The target is a DUF2383 domain-containing protein from Rhodobacterales.

Target sequence: MTAPADLNHTTDAIDAVSKVTTDVADVMDGYAAMLDRAEDDLKPFIERLHILHSTHLVALKPHLDTIGGNSSQTGSAMGYVHQAVATVRDWVGKLDASALPQIADGEEMIVDSYTEAVQATKPNTPINLLLDEQRSALRAQIAVLKA

Starting minibinder: PELTASELRRRAAESGGKSTRRRAELSRKAPPALRRFSRQLRKAVKSGAISPETADFAERWFSPFLKAIIESAN

In silico complex, binder last:
């Protein structure tokens, strides 16, 4: 019997889970800042992605803490991303649906972060199963963005 | 939504003709904004405020998104 499933994760696993948690937090803040500039047709897509990442972040934080990470240090780029998004809002009119392919490409970067975390965590532990589930939900949304 | 992402993109492209001058103006403004964002992230890494990995993700994620906002008029 090894130690309890979540207590026996390596530093590499903790780092990978911390990374995807930070990326999700940063992207969530990016979308929140952009909603005021979205055309009505685009808004439902951005709102769903914002809610998805928000929901994913809430679930990830306690698992990160359980495996020995520090969920209070997630989102370290949030201030810079938020400031950059605000600057863009001053320069562009409304976002329309032609931005959807680039949004999908950006979400693929999050899928990559999830994939690294899935590979770094122990199979079938609570965090590993959560990461795989969240990655699958994100992939489904990317398919909607590309449809 | 009842309309697919592809249909919404097509409708957005069809309306873009009115925004040709605005599109050109946005294209001129996007590279300086991207350079300023990149500079801010590099300074933050140098000062230790964020990790190089975090800065790399933020730059890679936001730069294509900013470019896509500009190209949404295309």
């Amino acid at each position: 019997m090894t130690a309890p499933a979540d207590l026996n994760h390596t530093t590499d696993a903790i780092d990978a889970v911390s990374k995807v948690t930070t990326d999700v937090a940063d992207v969530m803040d990016g979308y929140a800042a952009m909603l005021d500039r979205a055309e009505d047709d685009l808004k439902p897509f951005i709102e769903r992605l914002h809610i998805l990442h928000s929901t994913h972040l809430v679930a990830l934080k306690p698992h990160l803490d359980t495996i020995g990470g520090n969920s209070s240090q997630t989102g370290s780029a949030m201030g810079y991303v938020h400031q950059a998004v605000a600057t863009v809002r001053d320069w562009v009119g409304k976002l329309d649906a032609s931005a959807l392919p680039q949004i999908a490409d950006g979400e693929e970067m999050i899928v990559d972060s999830y994939t690294e975390a899935v590979q770094a965590t122990k199979p079938n532990t609570p965090i590993n199963l959560l990461l795989d589930e969240q990655r699958s939900a994100l992939r489904a949304q990317i398919a909607v963005l590309k449809a | 939504p009842e309309l697919t992402a592809s249909e919404l993109r097509r409708r957005a492209a069809e309306s873009g003709g009115k925004s040709t001058r605005r599109r050109a103006e946005l294209s001129r403004k996007a590279p300086p904004a991207l350079r300023r964002f990149s500079r801010q992230l590099r300074k933050a890494v140098k000062s230790g405020a964020i990790s190089p990995e975090t800065a790399d993700f933020a730059e890679r994620w936001f730069s294509p998104f900013l470019k896509a906002i500009i190209e949404s008029a295309n």

All structures and outcomes here are computed predictions, not laboratory measurements.

Problem: Binder Lys46, in helix 2, makes no steady target contact. Should p.Lys46Arg be considered a gain-of-binding variant?

Solution: Yes, it is predicted to gain binding. Arginine makes no steady contact either, so the contacts do not explain the gain. This variant becomes the parent, the best design so far, on which new substitutions are made and judged.

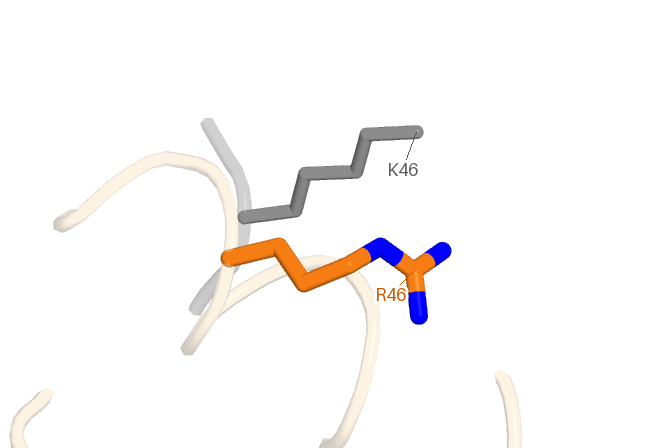
The binder's p.Lys46Arg site has no target residue close enough to draw; close-ups show old side chains gray, new ones orange and target residues blue. These views use one predicted model apiece and draw its polar contacts as dashes; only those that persist from model to model count as bonds in the text.

Problem: Binder Ile69, in helix 3, packs against target Leu95. Would you expect p.Ile69Val to destabilise the complex?

Solution: Yes, the prediction is a large destabilisation, and the parent stays. No reliable bound arrangement emerges. Valine is a carbon smaller, and this parent may depend on that extra hydrophobic reach.

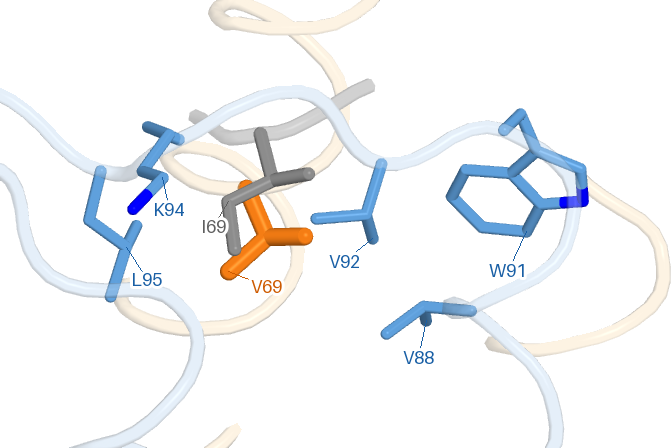
Binder p.Ile69Val is shown with target Val88, Trp91, Val92 and Leu95.

Problem: Binder Glu53, in helix 3, lies against target Lys19. Can you tell whether p.Glu53Lys affects binding?

Solution: It seems to: predicted binding weakens greatly, so glutamate stays. The binder can no longer be placed with confidence, plausibly because the new positive charge repels Lys19.

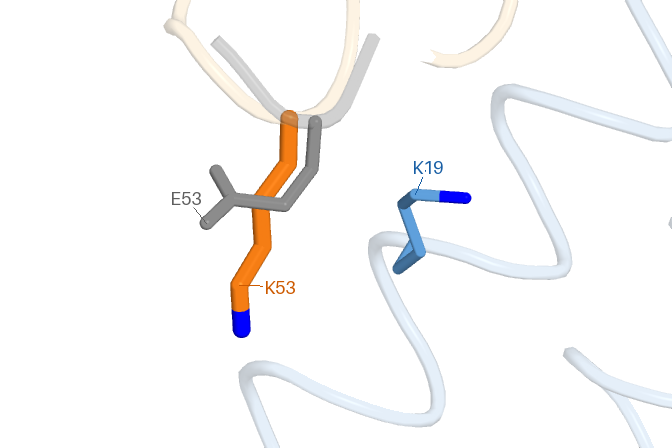
Binder p.Glu53Lys is shown with target Lys19.

Problem: Binder Ser15, in helix 1, has no stable contact with the target. What happens to binding with p.Ser15Arg?

Solution: Predicted binding deteriorates, and the parent stands. Arginine forms a salt bridge with target Asp41, but binder Ile69 loses target Leu95. The charge pair may come at the cost of packing elsewhere.

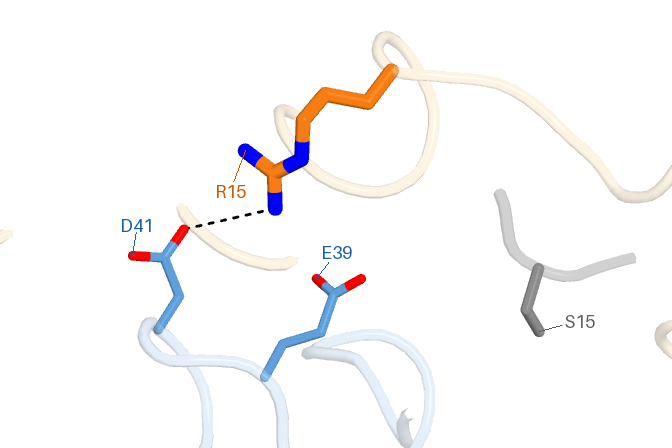
Binder p.Ser15Arg is shown with target Glu39 and Asp41, the old binder overlaid on the new pose.

Problem: Binder Ala12, in helix 1, only grazes target Ser98, while binder Pro64, in helix 3, rests on target Gln102. Is p.Ala12Val/p.Pro64Leu a gain-of-binding variant?

Solution: Yes, the predicted gain is large, making this the new parent. Val12 packs against target Asp96 and Leu64 against target Asp105. Binder Arg9 gains target Ala97, binder Lys18 pairs with Asp96, and binder Ala33 meets target Trp91. Binder Trp61 loses target Gly106 and Met109, and binder Phe62 loses target Val81. Valine adds bulk and replacing proline may regularise the helix, but neither substitution can be credited alone.

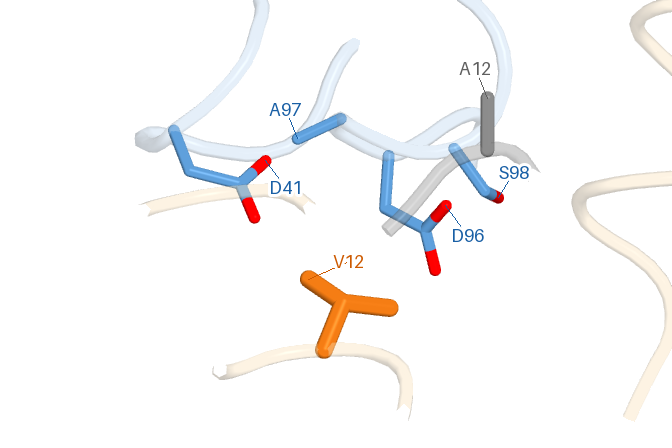
Binder p.Ala12Val is shown with target Asp41, Asp96, Ala97 and Ser98, the old binder overlaid on the new pose.

Problem: Binder Ile69 now packs against target Val88, Trp91 and Val92. Would you expect p.Ile69Val to destabilise this complex?

Solution: No, predicted stability is about the same, and isoleucine stays. Valine touches target Trp91, Val92 and Leu95. The reseated interface may tolerate a smaller side chain that the earlier one could not.

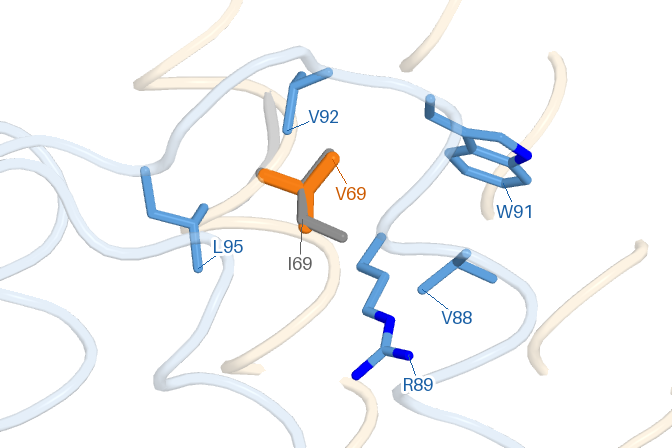
Binder p.Ile69Val is shown with target Val88, Trp91, Val92 and Leu95.

Problem: Binder Lys29, in helix 2, leans on target Trp91. Does p.Lys29Arg affect binding?

Solution: It doesn't appear to in the prediction, so lysine stays. Arginine keeps the contact, probably because either long, positive side chain can lie along an aromatic ring.

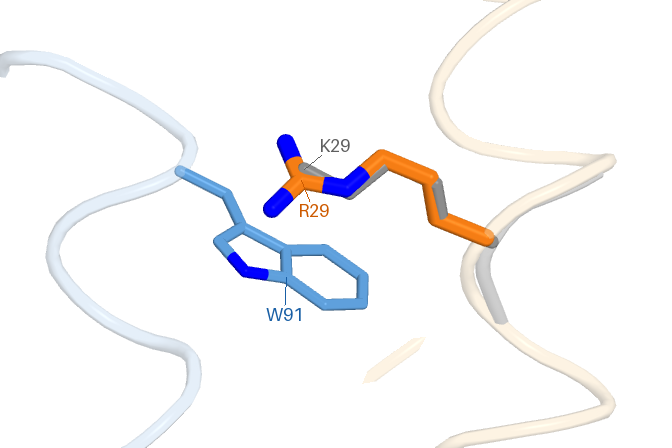
Binder p.Lys29Arg is shown with target Trp91.

Problem: Binder Ser72, in helix 3, touches target Leu95 and hydrogen-bonds to the backbone and side chain of target Asp96. What happens when the binder carries p.Ser72Arg?

Solution: Predicted binding deteriorates sharply, and serine is retained. Arginine forms salt bridges with target Glu39 and Asp96, packs along Val92, Leu95 and Asp96, and bonds to the Lys94 backbone. Binder Ser6 and Arg9 also gain hydrogen bonds to the target backbone. However, serine's bonds disappear, binder Lys18 loses Asp96, and binder Trp61 loses target Val27 and Tyr31. The bulky arginine probably disturbs a close fit.

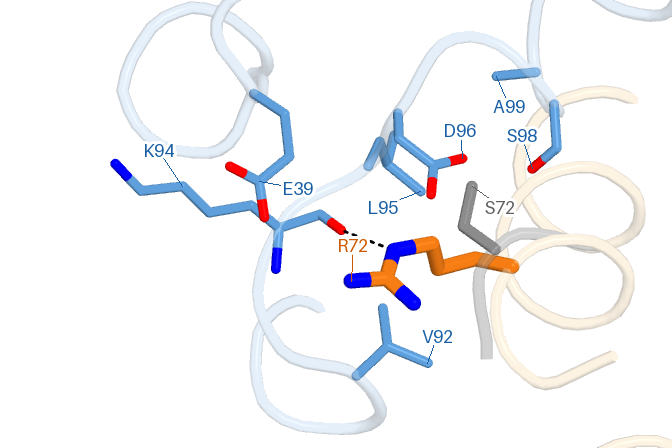
Binder p.Ser72Arg is shown with target Glu39, Val92, Lys94, Leu95 and Asp96.

Problem: Binder Lys18, in a loop, forms a salt bridge with target Asp96. Should p.Lys18Arg count as a gain-of-binding variant?

Solution: No, it is predicted to be neutral and is not kept. The bridge persists, suggesting that either positive side chain serves.

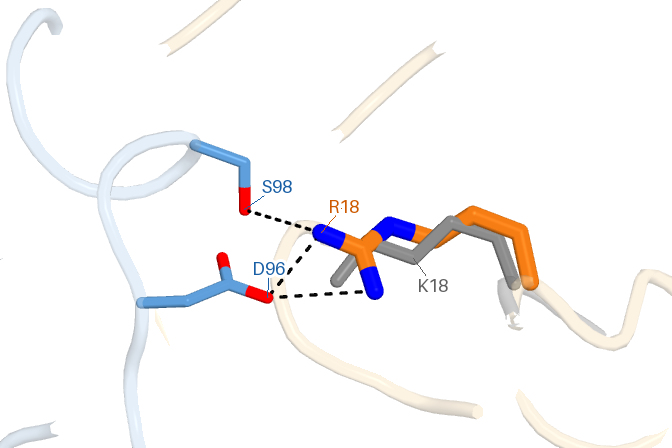
Binder p.Lys18Arg is shown with target Asp96 and Ser98.

Problem: Binder Leu26, in helix 2, packs against target Trp91. Would you expect p.Leu26Ile to destabilise the complex?

Solution: No, modelled stability holds level, and leucine stays. Isoleucine meets the same ring, presumably offering a similar hydrophobic surface.

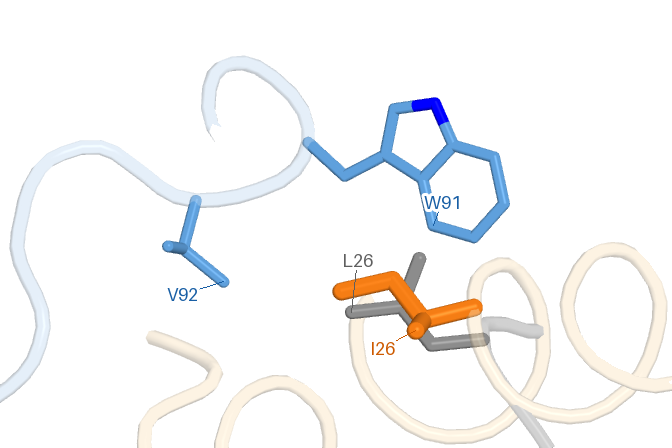
Binder p.Leu26Ile is shown with target Trp91 and Val92.

Problem: Binder Glu7, in helix 1, has no lasting target contact. Can you tell whether p.Glu7Gln affects binding?

Solution: No clear effect is predicted, and the parent stands. Glutamine also lacks a steady partner, so this charge probably matters little.

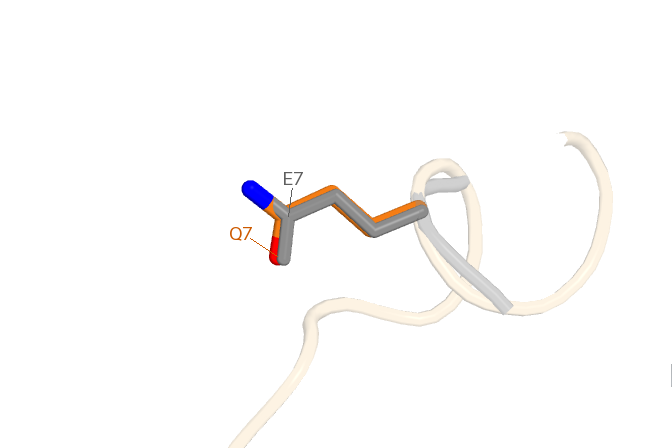
The binder's p.Glu7Gln site is shown, with no target residue close enough to draw.

Problem: Binder Ser15 still lacks a steady target contact. What happens to binding with p.Ser15Arg in the present parent?

Solution: Predicted binding improves, and this becomes the parent. Arginine now bridges to target Glu39 and Asp96 instead of Asp41, and binder Leu8 gains contact with Asp41. The intervening p.Ala12Val/p.Pro64Leu may have positioned it to reach these acids without sacrificing packing.

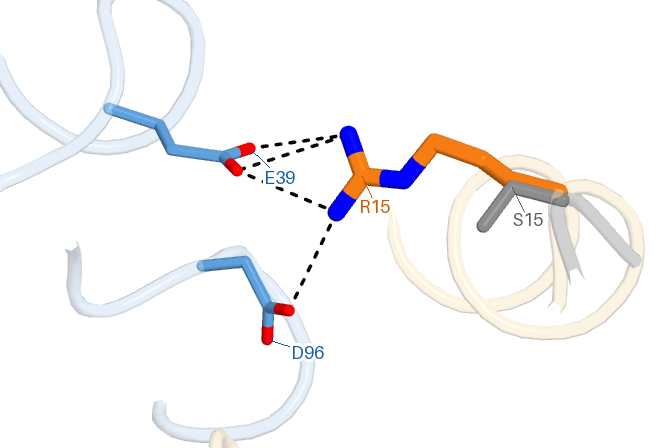
Binder p.Ser15Arg is shown with target Glu39 and Asp96.

Problem: Binder Lys67, in helix 3, rests on target Gln102. Is p.Lys67Tyr a gain-of-binding variant?

Solution: No, predicted binding is about level, so lysine stays. Tyrosine also rests on Gln102, and binder Glu71 gains packing against target Ser98. This contact apparently needs no positive charge.

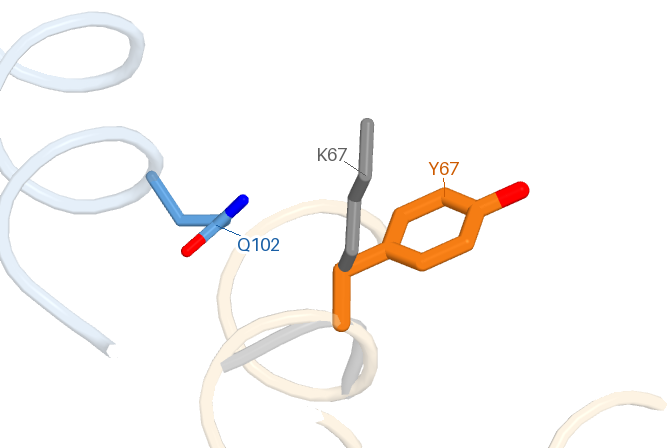
Binder p.Lys67Tyr is shown with target Gln102.

Problem: Binder Arg15 pairs with target Glu39 and Asp96, while binder Leu66, in helix 3, packs against target Val88 and Trp91. Would you expect p.Arg15Ala/p.Leu66Phe to destabilise the complex?

Solution: Yes, it is predicted to be less stable, and neither substitution is kept. Ala15 has no steady contact, while Phe66 keeps leucine's partners. Binder Ile69 loses Trp91, and binder Glu71 trades its backbone hydrogen bond to target Ser98 for packing. The missing salt bridges are a plausible cause, but crowding by phenylalanine may contribute.

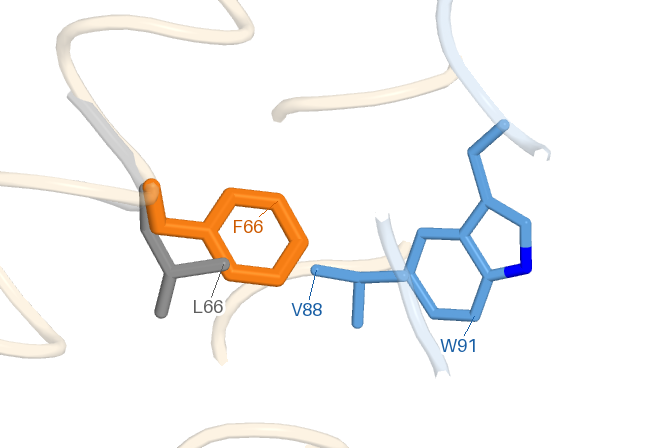
Binder p.Leu66Phe is shown with target Val88 and Trp91.

Problem: Binder Arg22, in helix 2, hydrogen-bonds to the backbone of target Trp91, and binder Ile69 touches target Val88, Trp91 and Val92. Does p.Arg22Ile/p.Ile69Tyr affect binding?

Solution: It seems to: predicted binding weakens, and the parent stays. Ile22 gives up the hydrogen bond and packs against Val92. Tyr69 touches target Val88, Lys94 and Leu95 and bonds to the Arg89 backbone. Binder Arg15 loses its salt bridges, and binder Glu71 its bond to target Ser98. Either the lost polar group or the larger ring could be responsible.

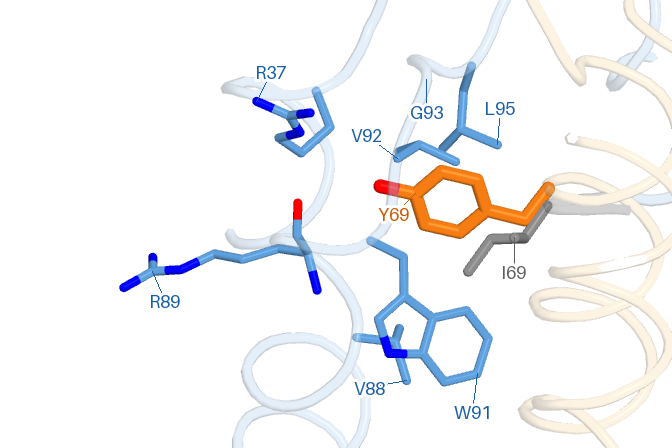
Binder p.Ile69Tyr is shown with target Val88, Arg89, Trp91, Val92 and Leu95.

Problem: Binder Arg22 bonds to the target's Trp91 backbone. What happens to binding with p.Arg22His?

Solution: Predicted binding stays level, and arginine remains. Histidine preserves the bond, suggesting that another hydrogen-bond donor can suffice.

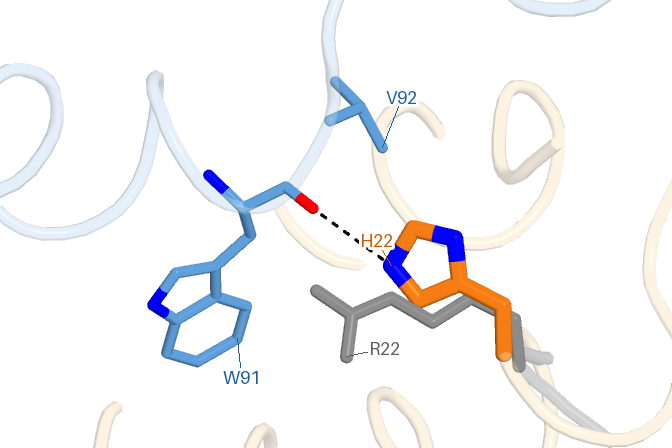
Binder p.Arg22His is shown with target Trp91 and Val92.

Problem: Binder Arg9, in helix 1, packs against target Ala97, Leu100 and Pro101. Should p.Arg9Gln be considered a gain-of-binding variant?

Solution: No, it is computed to be neutral and is not kept. Glutamine touches the same residues, so packing probably matters more here than charge.

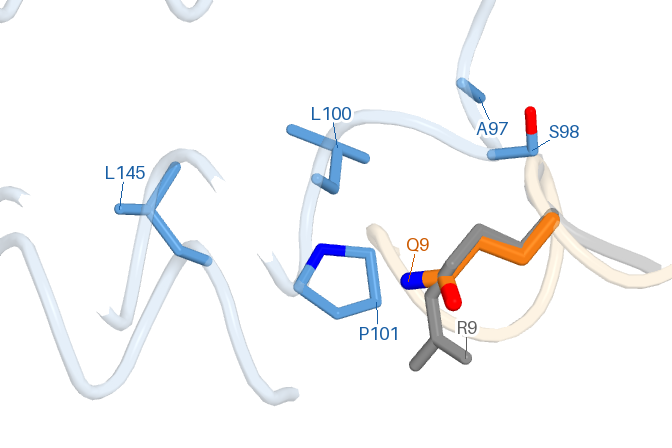
Binder p.Arg9Gln is shown with target Ala97, Leu100 and Pro101.

The best design carries p.Ala12Val/p.Ser15Arg/p.Lys46Arg/p.Pro64Leu. It has a confidently modelled interface and is predicted to bind far better than the starting binder.

Final sequence: PELTASELRRRVAERGGKSTRRRAELSRKAPPALRRFSRQLRKAVRSGAISPETADFAERWFSLFLKAIIESAN

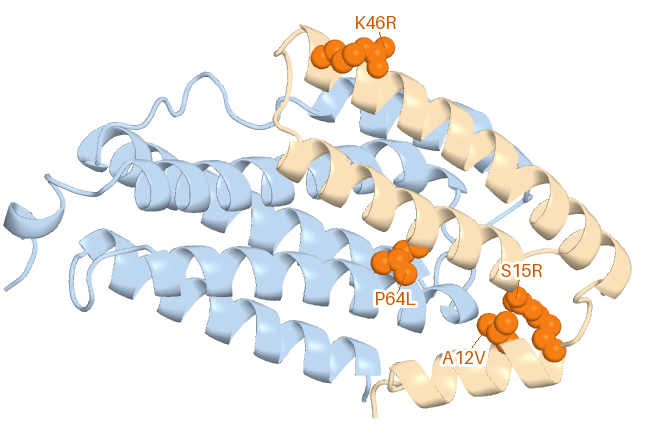
The final complex shows the target in pale blue, the binder in pale orange and side chains that differ from the start as orange spheres.

The predictions favor a hydrophobic face on binder helix 3. Its aromatic Phe57, Trp61, Phe62 and Phe65, none varied here, cover a target surface including Val27, Tyr31, Met34, Val85 and Val88. Aliphatic binder Leu66 and Ile69 meet target Val88 and Trp91, with isoleucine the safest choice tried at 69. From helix 2, binder Phe37 and Leu41 cover target Tyr80, while Leu26 and Lys29 lie against Trp91 and tolerate similar replacements.

Around target Asp96, the predictions favor a small hydrogen-bonding serine at binder position 72, a positive side chain at 18, and arginine at 15 once Val12 and Leu64 are both present. They also support glutamate at binder position 53, facing target Lys19, a hydrogen-bond donor at 22 and, for reasons the contacts leave open, arginine at 46. They argue against lysine at 53, arginine at 72, and adding salt bridges at the expense of existing packing.